Scientist: The target is an archaeal HicB-like antitoxin, or possibly one domain of it: MGKPKHYLDIVIVKEKLSTGRPVFVAHCTSLGITSQGSTVEDATKNIKEAIDLYLEECPEKVEEVTSESPPTFSFVEV

The starting antibody Fv is: VH: QVQLVESGPEMRKPGESLKISCKTSGYNFNFYWIAWVRQLPGKGLQWMGIIYPGNGEKRYHPSVQGHVTMSTDSSLTTAYLQWSSLKASDTGIYYCARIGPLQISPDEGESWGQGTLVTVSS VL: DIQLTQSPDSLAVSLGERATINCKSSQSIVSKKLGRSGLAWYQHKSGQPPKLLFFWASIRASGVSDRFSGSGSGTDFTLTIDNLQAEDVALYYCQHFRVFEFNFGQGTKLEIK

Predicted starting complex, target first:
């Protein structure tokens, strides 16, 4: 059997830099880690690198903050 | 705009208590860690600790563990640093900063308070 | 614990010349996953908060002049300031960053000769 997969949820929001340029900011609120990218894909890649580095140094967090299946999230319009 | 505004200068005697504050604005307070960094007279910068308002997690540098307490109030978007019993050796400048537990993104944005001067003398 | 030792403790450099500050760690600080060294440089001017200059040894922070450069890997790191200006007078710190470890070097005082 392969290793169990572990999932963390992230939230990506579009913001502006101080220069006025658009940027995507990824938040992993379970760990308090953020990263940025010029695209959603870049922001996702960057925060995954940050998370991987964090979990390398704090392996005990894997069981504390992750799920073994991808979470489902949804939106409501108000 | 992200802002961290620290409370004003403090003068105290050894043994007295003190609580200083770091009021934040311009971002989601619960999504980012707040760090405390100090500069003591004749010494360089020293990392004191880091606190995450999102879940209350905090870590102290061993040199200040048990001597100071970090806390937050999310309704006021404010971080606190407090002593129950100050020592003369606590004299210095205390900075709060929005700094993560790990910096790997060039534009994560460090934002610093202006510093609080704490003077502890007889 | 990782110890950082800066050299020199202080230096005086003439305007327009080059200042060089070295930082040595007690052991390699290369991240296995990224192949990058977890080292930052800070400038601290009197009356101001510390300002990040570089992270991952050589990646320039936003708003930092191109007169500054950071280099090195593993255990030996260098901050270089070309064409020294009066506004560069400050304390300079290297910092090892790792998850929940943020140790500064002892600092280097830079003055105009």

Colleague: All structures and outcomes here are model predictions, so experiments might show something different.

Scientist: Numbering sequentially along each chain, with H: for heavy, L: for light and no prefix for the target, what does H:Leu102→Tyr do?

Colleague: This CDR-H3 leucine rests against Ala50, Leu53 and Tyr54 on a target helix. The modelled interaction gets weaker. Tyrosine reaches Glu57 but loses Ala50, and new CDR-L1 hydrogen bonds to Glu56 do not compensate. The ring is probably too bulky for this spot.

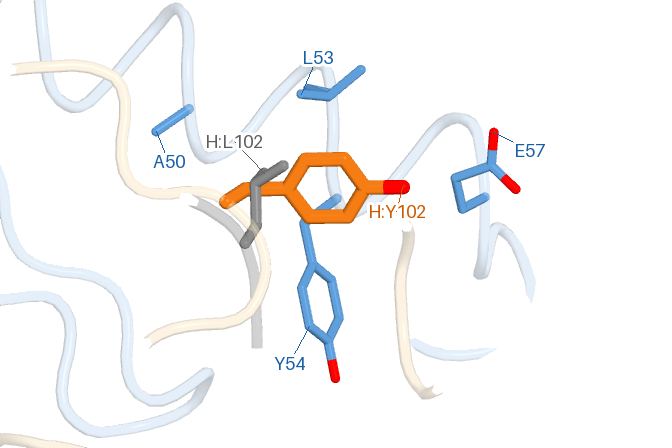
H:Leu102→Tyr beside Ala50, Leu53, Tyr54 and Glu57, with the old side chain gray, the new one orange and target residues blue. Here and below, any dashes link polar atoms that lie close in one sampled model; some don't hold up in repeat predictions, and the text doesn't count them.

Scientist: What about H:Tyr52→Phe + H:Ser105→Tyr + H:Asp107→Arg?

Colleague: H:Tyr52 in CDR-H2 hydrogen-bonds to the Thr29 backbone. In CDR-H3, H:Ser105 touches Ser35, while H:Asp107 meets Leu17 and Gln36. Predicted binding hardly changes. Phenylalanine loses the hydrogen bond and arginine only grazes the target, but H:Tyr105 bonds to Glu49. Gains and losses may cancel.

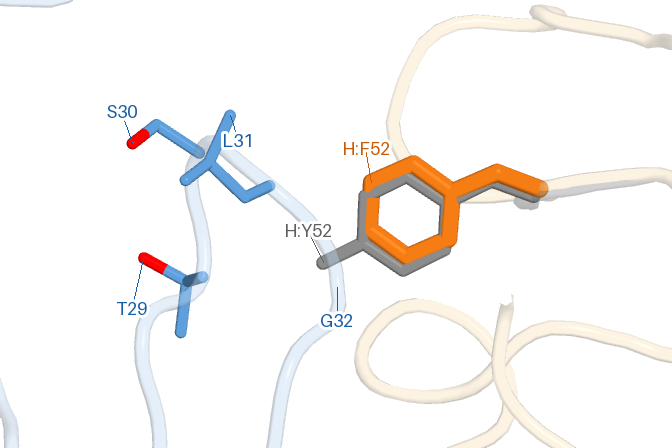
H:Tyr52→Phe with Thr29, Leu31 and Gly32.

Scientist: And H:Tyr32→Leu + H:Asp107→Ala?

Colleague: H:Tyr32 in CDR-H1 lies against His27 and Thr34 on the target's strands, and H:Asp107 touches Leu17 and bonds to Gln36 through backbone. The calculation disfavors this mutant. Leucine keeps only Thr34, and alanine only Gln36. Losing the ring against His27 could be the cost, though the substitutions are not separated.

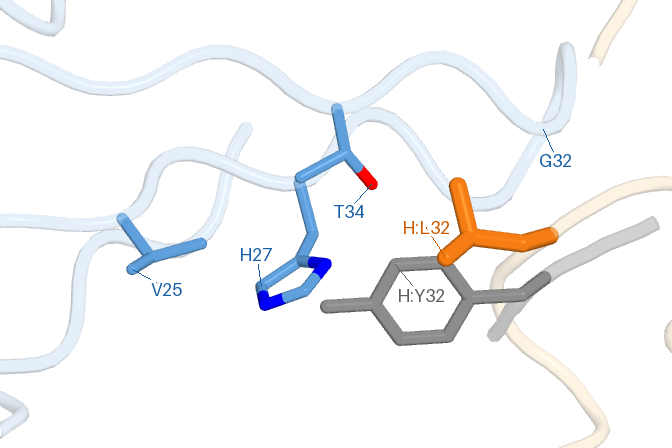
H:Tyr32→Leu with His27 and Thr34.

Scientist: How does H:Leu102→Val fare?

Colleague: The leucine contacts Ala50, Leu53 and Tyr54. With valine, the Fv is predicted to bind more tightly, and this becomes the parent sequence. Those contacts all survive, and L:Lys33 now touches Leu53. Given the tyrosine result, a compact hydrophobic side chain seems to let the helix sit more snugly.

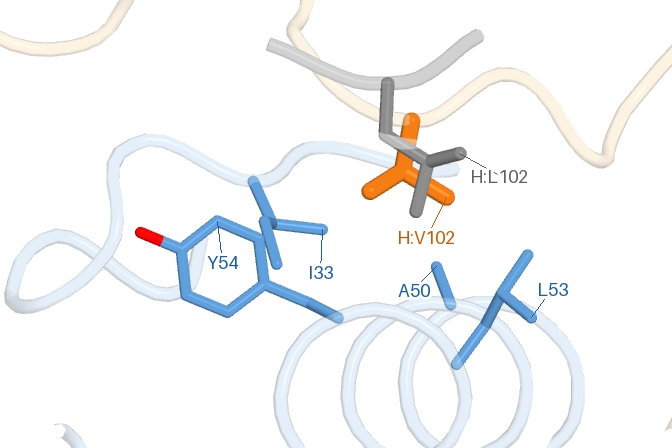
H:Leu102→Val with Ala50, Leu53 and Tyr54.

Scientist: What happens with H:Asn55→Phe + L:Leu34→Phe + L:Phe100→Tyr?

Colleague: H:Asn55 skims Ser30, L:Leu34 in CDR-L1 touches Leu53, and L:Phe100 in CDR-L3 nestles against Tyr54 and Cys58. The modelled interaction gets far weaker. No reliable binding arrangement emerges, so contacts cannot explain it. Every substitution adds bulk, and crowding is only a guess.

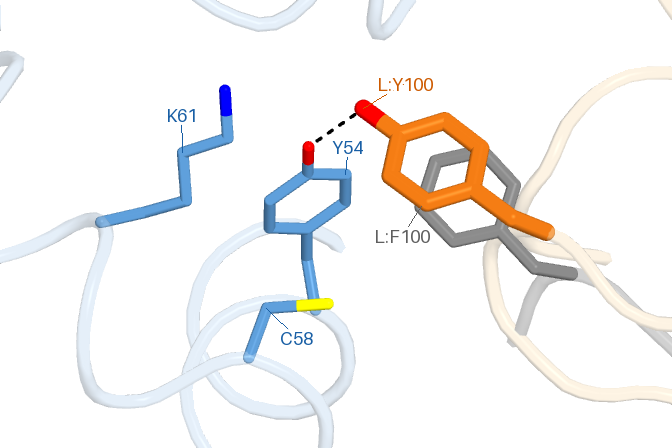
L:Phe100→Tyr with Tyr54, Cys58 and Lys61.

Scientist: And H:Tyr32→Met + H:Pro101→Arg + L:Val99→Arg?

Colleague: H:Tyr32 covers His27 and Thr34, H:Pro101 touches Tyr54, and L:Val99 meets Leu53, Tyr54 and Glu57. This mutant is strongly disfavored by the calculation, with no dependable placement on the target. Charged arginines around hydrophobic Tyr54 may be responsible, but the lost aromatic ring could matter too.

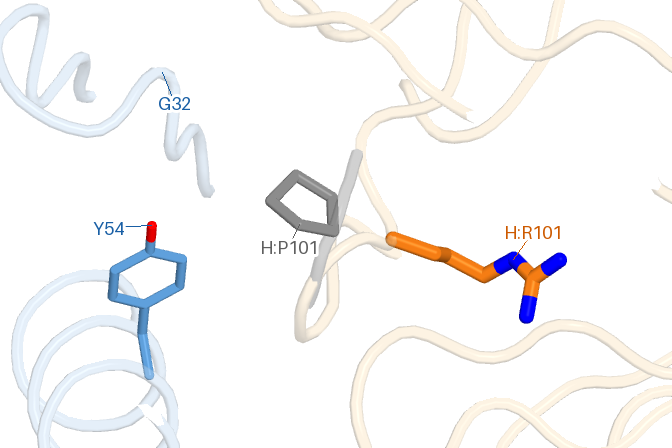
H:Pro101→Arg, overlaid on the parent's pose, with Gly32 and Tyr54.

Scientist: What about H:Asp107→Gln + L:Lys33→Tyr?

Colleague: The aspartate contacts Gln36, and the lysine lies along Asp52 and Leu53. Predicted binding stays about level, so the parent sequence stands. Glutamine finds no lasting partner, while tyrosine hydrogen-bonds to Asp52 and also reaches Glu56. One change may offset the other.

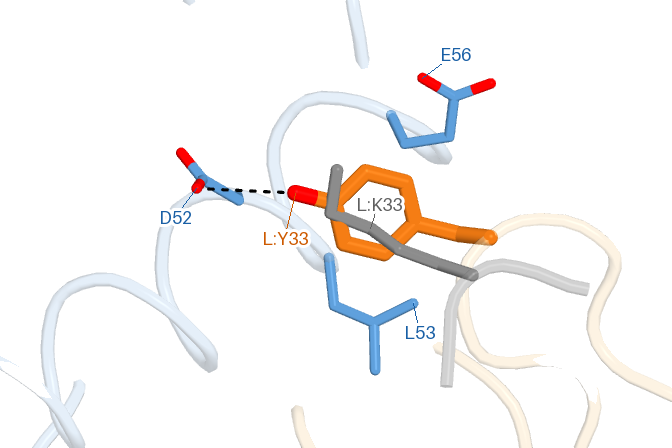
L:Lys33→Tyr with Asp52, Leu53 and Glu56.

Scientist: How about H:Tyr32→Thr + H:Ile104→Val?

Colleague: The tyrosine sits on His27 and Thr34, and the CDR-H3 isoleucine spans Glu49, Ala50 and Leu53. The mutant is predicted to bind more weakly. Threonine only brushes the strands, and valine retains just Ala50. Both smaller side chains cover less surface, so either could be responsible.

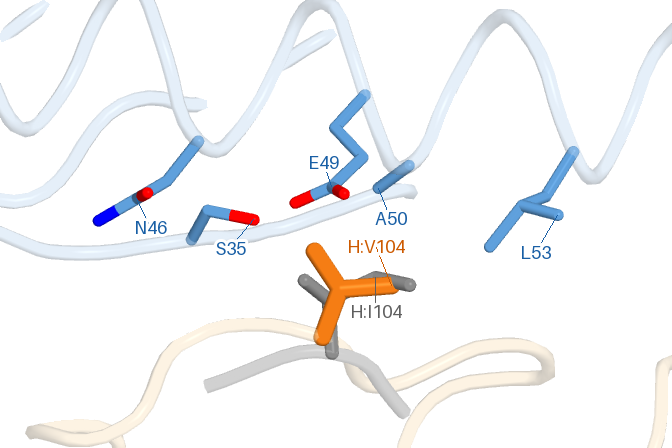
H:Ile104→Val with Glu49, Ala50 and Leu53.

Scientist: What does H:Pro101→Leu + L:Leu34→Lys + L:Gly38→Arg do?

Colleague: The proline touches Tyr54 and the leucine Leu53, while the CDR-L1 glycine has no stable contact. The modelled interaction gets stronger, making this the parent sequence. H:Leu101 stays on Tyr54. L:Lys34 keeps Leu53 and adds a salt bridge to Glu49. L:Arg38 pairs with Glu56 and Glu57 and hydrogen-bonds to the Leu53 backbone, and L:Ser31 now bonds to Glu56. Positive charge plausibly complements this acidic helix, although all three changes arrive together.

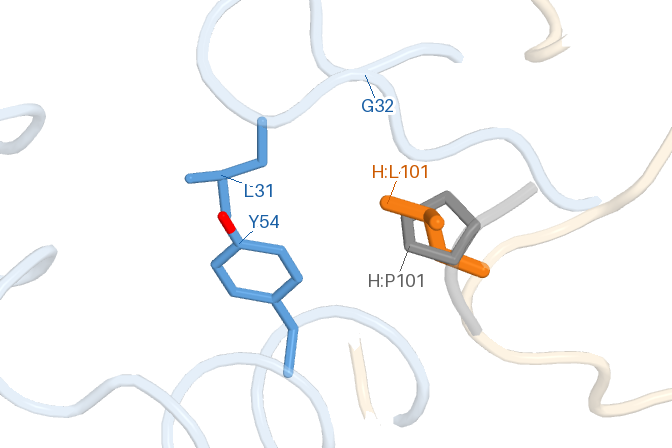
H:Pro101→Leu with Leu31, Gly32 and Tyr54.

Scientist: Suppose H:Leu101 stays, with the reversions L:Lys34→Leu + L:Arg38→Gly?

Colleague: The lysine pairs with Glu49, and the arginine with Glu56 and Glu57. Reverting them weakens the modelled interaction. Leucine still touches Leu53, but the salt bridges disappear, along with the bonds from L:Ser31 and L:Lys32 to Glu56. The basic pair therefore seems to contribute, though its members' shares remain unknown.

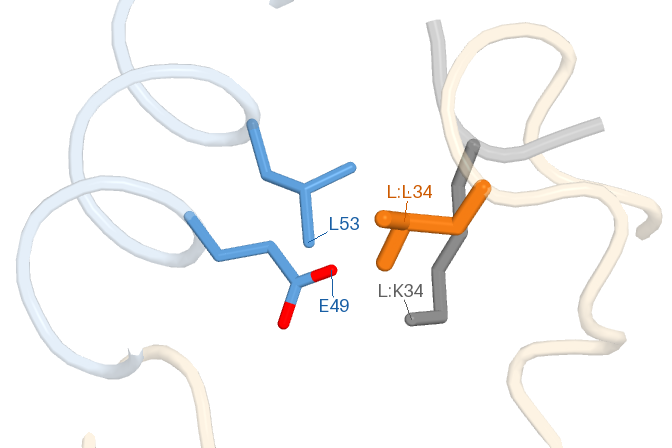
L:Lys34→Leu with Glu49 and Leu53.

Scientist: What about H:Tyr52→Phe alone?

Colleague: In this parent sequence, the tyrosine hydrogen-bonds to His27 and the Thr29 backbone, and lies against Gly32. The calculation shows no clear preference, and tyrosine stays. Phenylalanine makes neither bond but rests on Thr29 and Gly32, suggesting that the hydroxyl adds little beyond the ring.

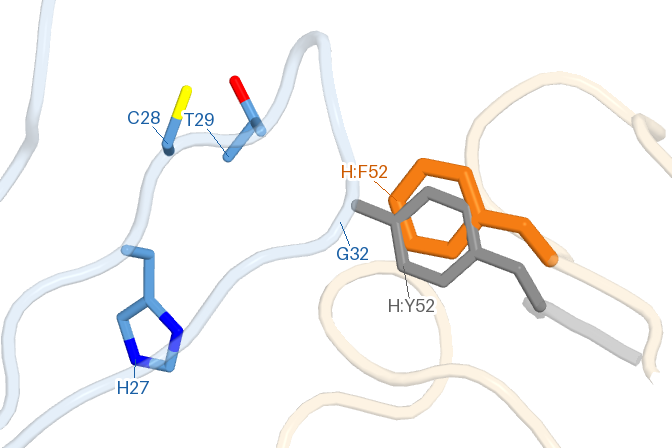
H:Tyr52→Phe with His27, Thr29 and Gly32.

Scientist: And L:Ser31→Asp?

Colleague: This CDR-L1 serine hydrogen-bonds to Glu56. Predicted binding is essentially unchanged, and serine is kept. Aspartate puts like charges close together, but new hydrogen bonds appear elsewhere, from H:Ser105 to Gln36 and from L:Val99 to Glu57. These might compensate, or the serine's bond may matter little.

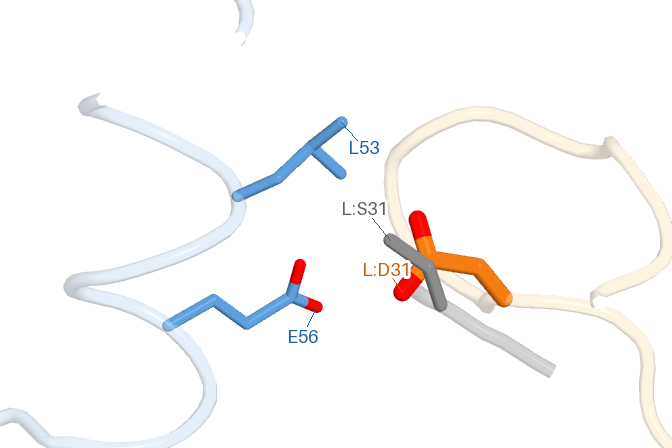
L:Ser31→Asp with Leu53 and Glu56.

Scientist: How does H:Tyr52→Glu + L:Lys34→Tyr + L:Arg38→Asn fare?

Colleague: The tyrosine contacts His27, Thr29 and Gly32, while the lysine and arginine bridge to the helix's glutamates. Weaker binding is predicted. The Fv shifts, H:Glu52 only grazes Gly32, and L:Asn38 has no lasting contact. L:Tyr34 bonds to Asp52, but CDR-L1 loses its hydrogen bonds to Glu56. Removing the basic pair probably hurts again, though the missing H:Tyr52 ring may contribute.

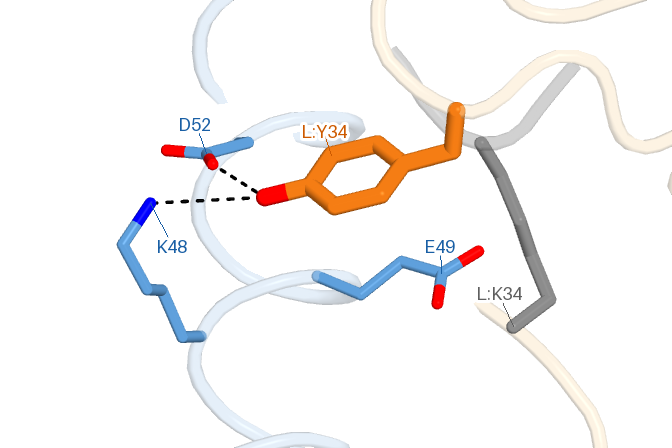
L:Lys34→Tyr with Lys48, Glu49 and Asp52, the old binder overlaid on the new pose.

Scientist: What about H:Ser105→Thr + L:Arg98→Pro?

Colleague: The serine now has no consistent contact, and the CDR-L3 arginine forms a salt bridge with Glu57. The calculation favors this mutant, which becomes the parent sequence. Both new residues only skim the target. H:Glu108 gains a hydrogen bond to Ser35, while H:Trp33 loses one to Gly32. These contacts do not readily explain the gain. Perhaps the loops settle better, with L:Arg38 already serving Glu57.

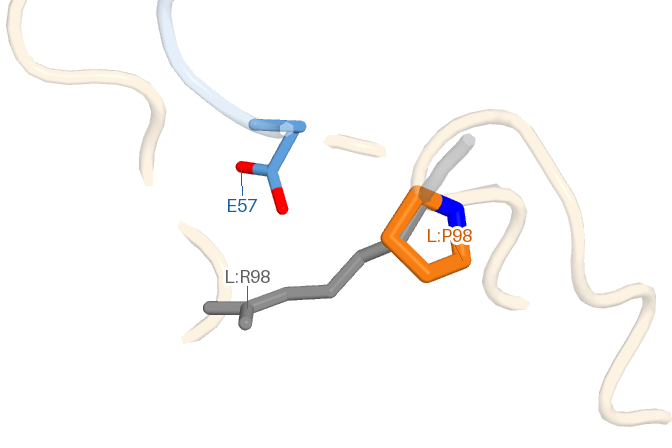
L:Arg98→Pro with Glu57.

Scientist: And H:Lys58→Thr + H:Gly100→Tyr + H:Asp107→Glu?

Colleague: The lysine and glycine make no steady contact, and the aspartate just brushes Gln36. The modelled interaction holds about even, so nothing carries forward. H:Tyr100 reaches Thr34 and H:Glu108 bonds to the Gln36 backbone, while the other new residues remain peripheral. Extra contact along this strand apparently brings little here.

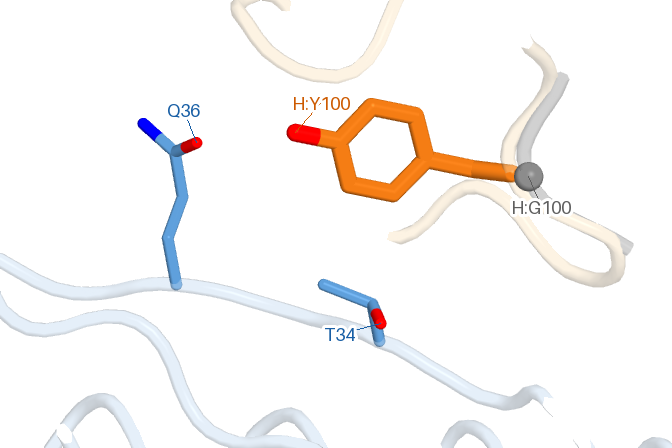
H:Gly100→Tyr with Thr34 and Gln36.

Scientist: What does H:Gly54→Leu + H:Asp107→Glu + L:Val30→Leu do?

Colleague: Neither the glycine nor the valine engages the target consistently, and the aspartate grazes Gln36. Predicted binding is much the same, leaving the parent sequence in place. H:Leu54 touches Thr29 while H:Tyr52 loses it, which looks like an exchange of partners. The other new side chains add no firm contact.

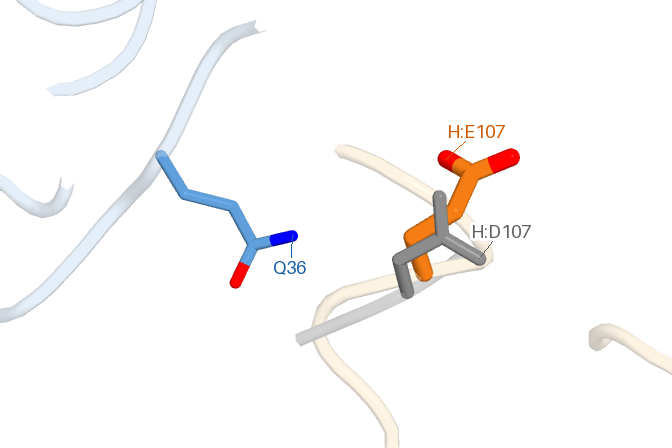
H:Asp107→Glu with Gln36.

Scientist: Which design comes out best overall?

Colleague: It carries H:Pro101→Leu + H:Leu102→Val + H:Ser105→Thr + L:Leu34→Lys + L:Gly38→Arg + L:Arg98→Pro. It is predicted to bind far more tightly than the start, with a confidently modelled interface.

Its sequence is: VH: QVQLVESGPEMRKPGESLKISCKTSGYNFNFYWIAWVRQLPGKGLQWMGIIYPGNGEKRYHPSVQGHVTMSTDSSLTTAYLQWSSLKASDTGIYYCARIGLVQITPDEGESWGQGTLVTVSS VL: DIQLTQSPDSLAVSLGERATINCKSSQSIVSKKKGRSRLAWYQHKSGQPPKLLFFWASIRASGVSDRFSGSGSGTDFTLTIDNLQAEDVALYYCQHFPVFEFNFGQGTKLEIK

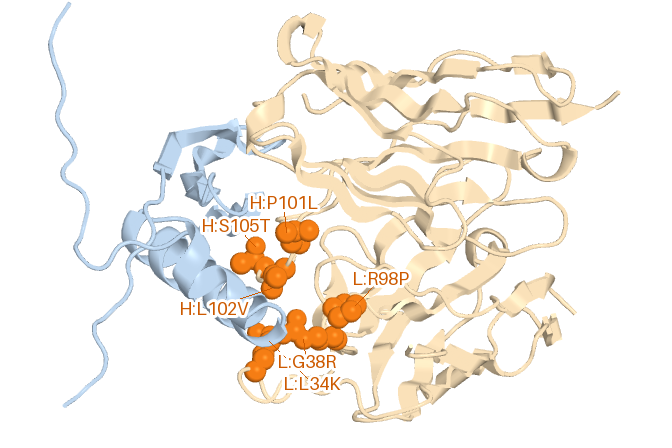
The whole final complex, with the target pale blue, the binder pale orange and side chains that differ from the start as orange spheres.

Scientist: So what does this target want from a binder?

Colleague: The predictions favor hydrophobic side chains against Ala50, Leu53 and Tyr54. Compact H:Val102 is the clearest case, surrounded by H:Leu101, H:Ile104, L:Trp56, L:Val99 and L:Phe100. They also favor long, basic side chains beside that patch, with L:Lys34 facing Glu49 and L:Arg38 facing Glu56 and Glu57. Not every salt bridge is needed, as L:Pro98 shows.

On the strands and adjoining loop, the favored design keeps aromatics at H:Phe31, H:Tyr32, H:Trp33 and H:Tyr52, covering His27 to Thr34. Phenylalanine serves about equally at H:52, and H:107 appears tolerant.

The predictions argue against a large ring at H:102 and against removing the basic pair. Less certainly, because the substitutions come in groups, they discourage replacing H:Tyr32, shortening H:Ile104, or crowding Tyr54 with arginines or added polar groups.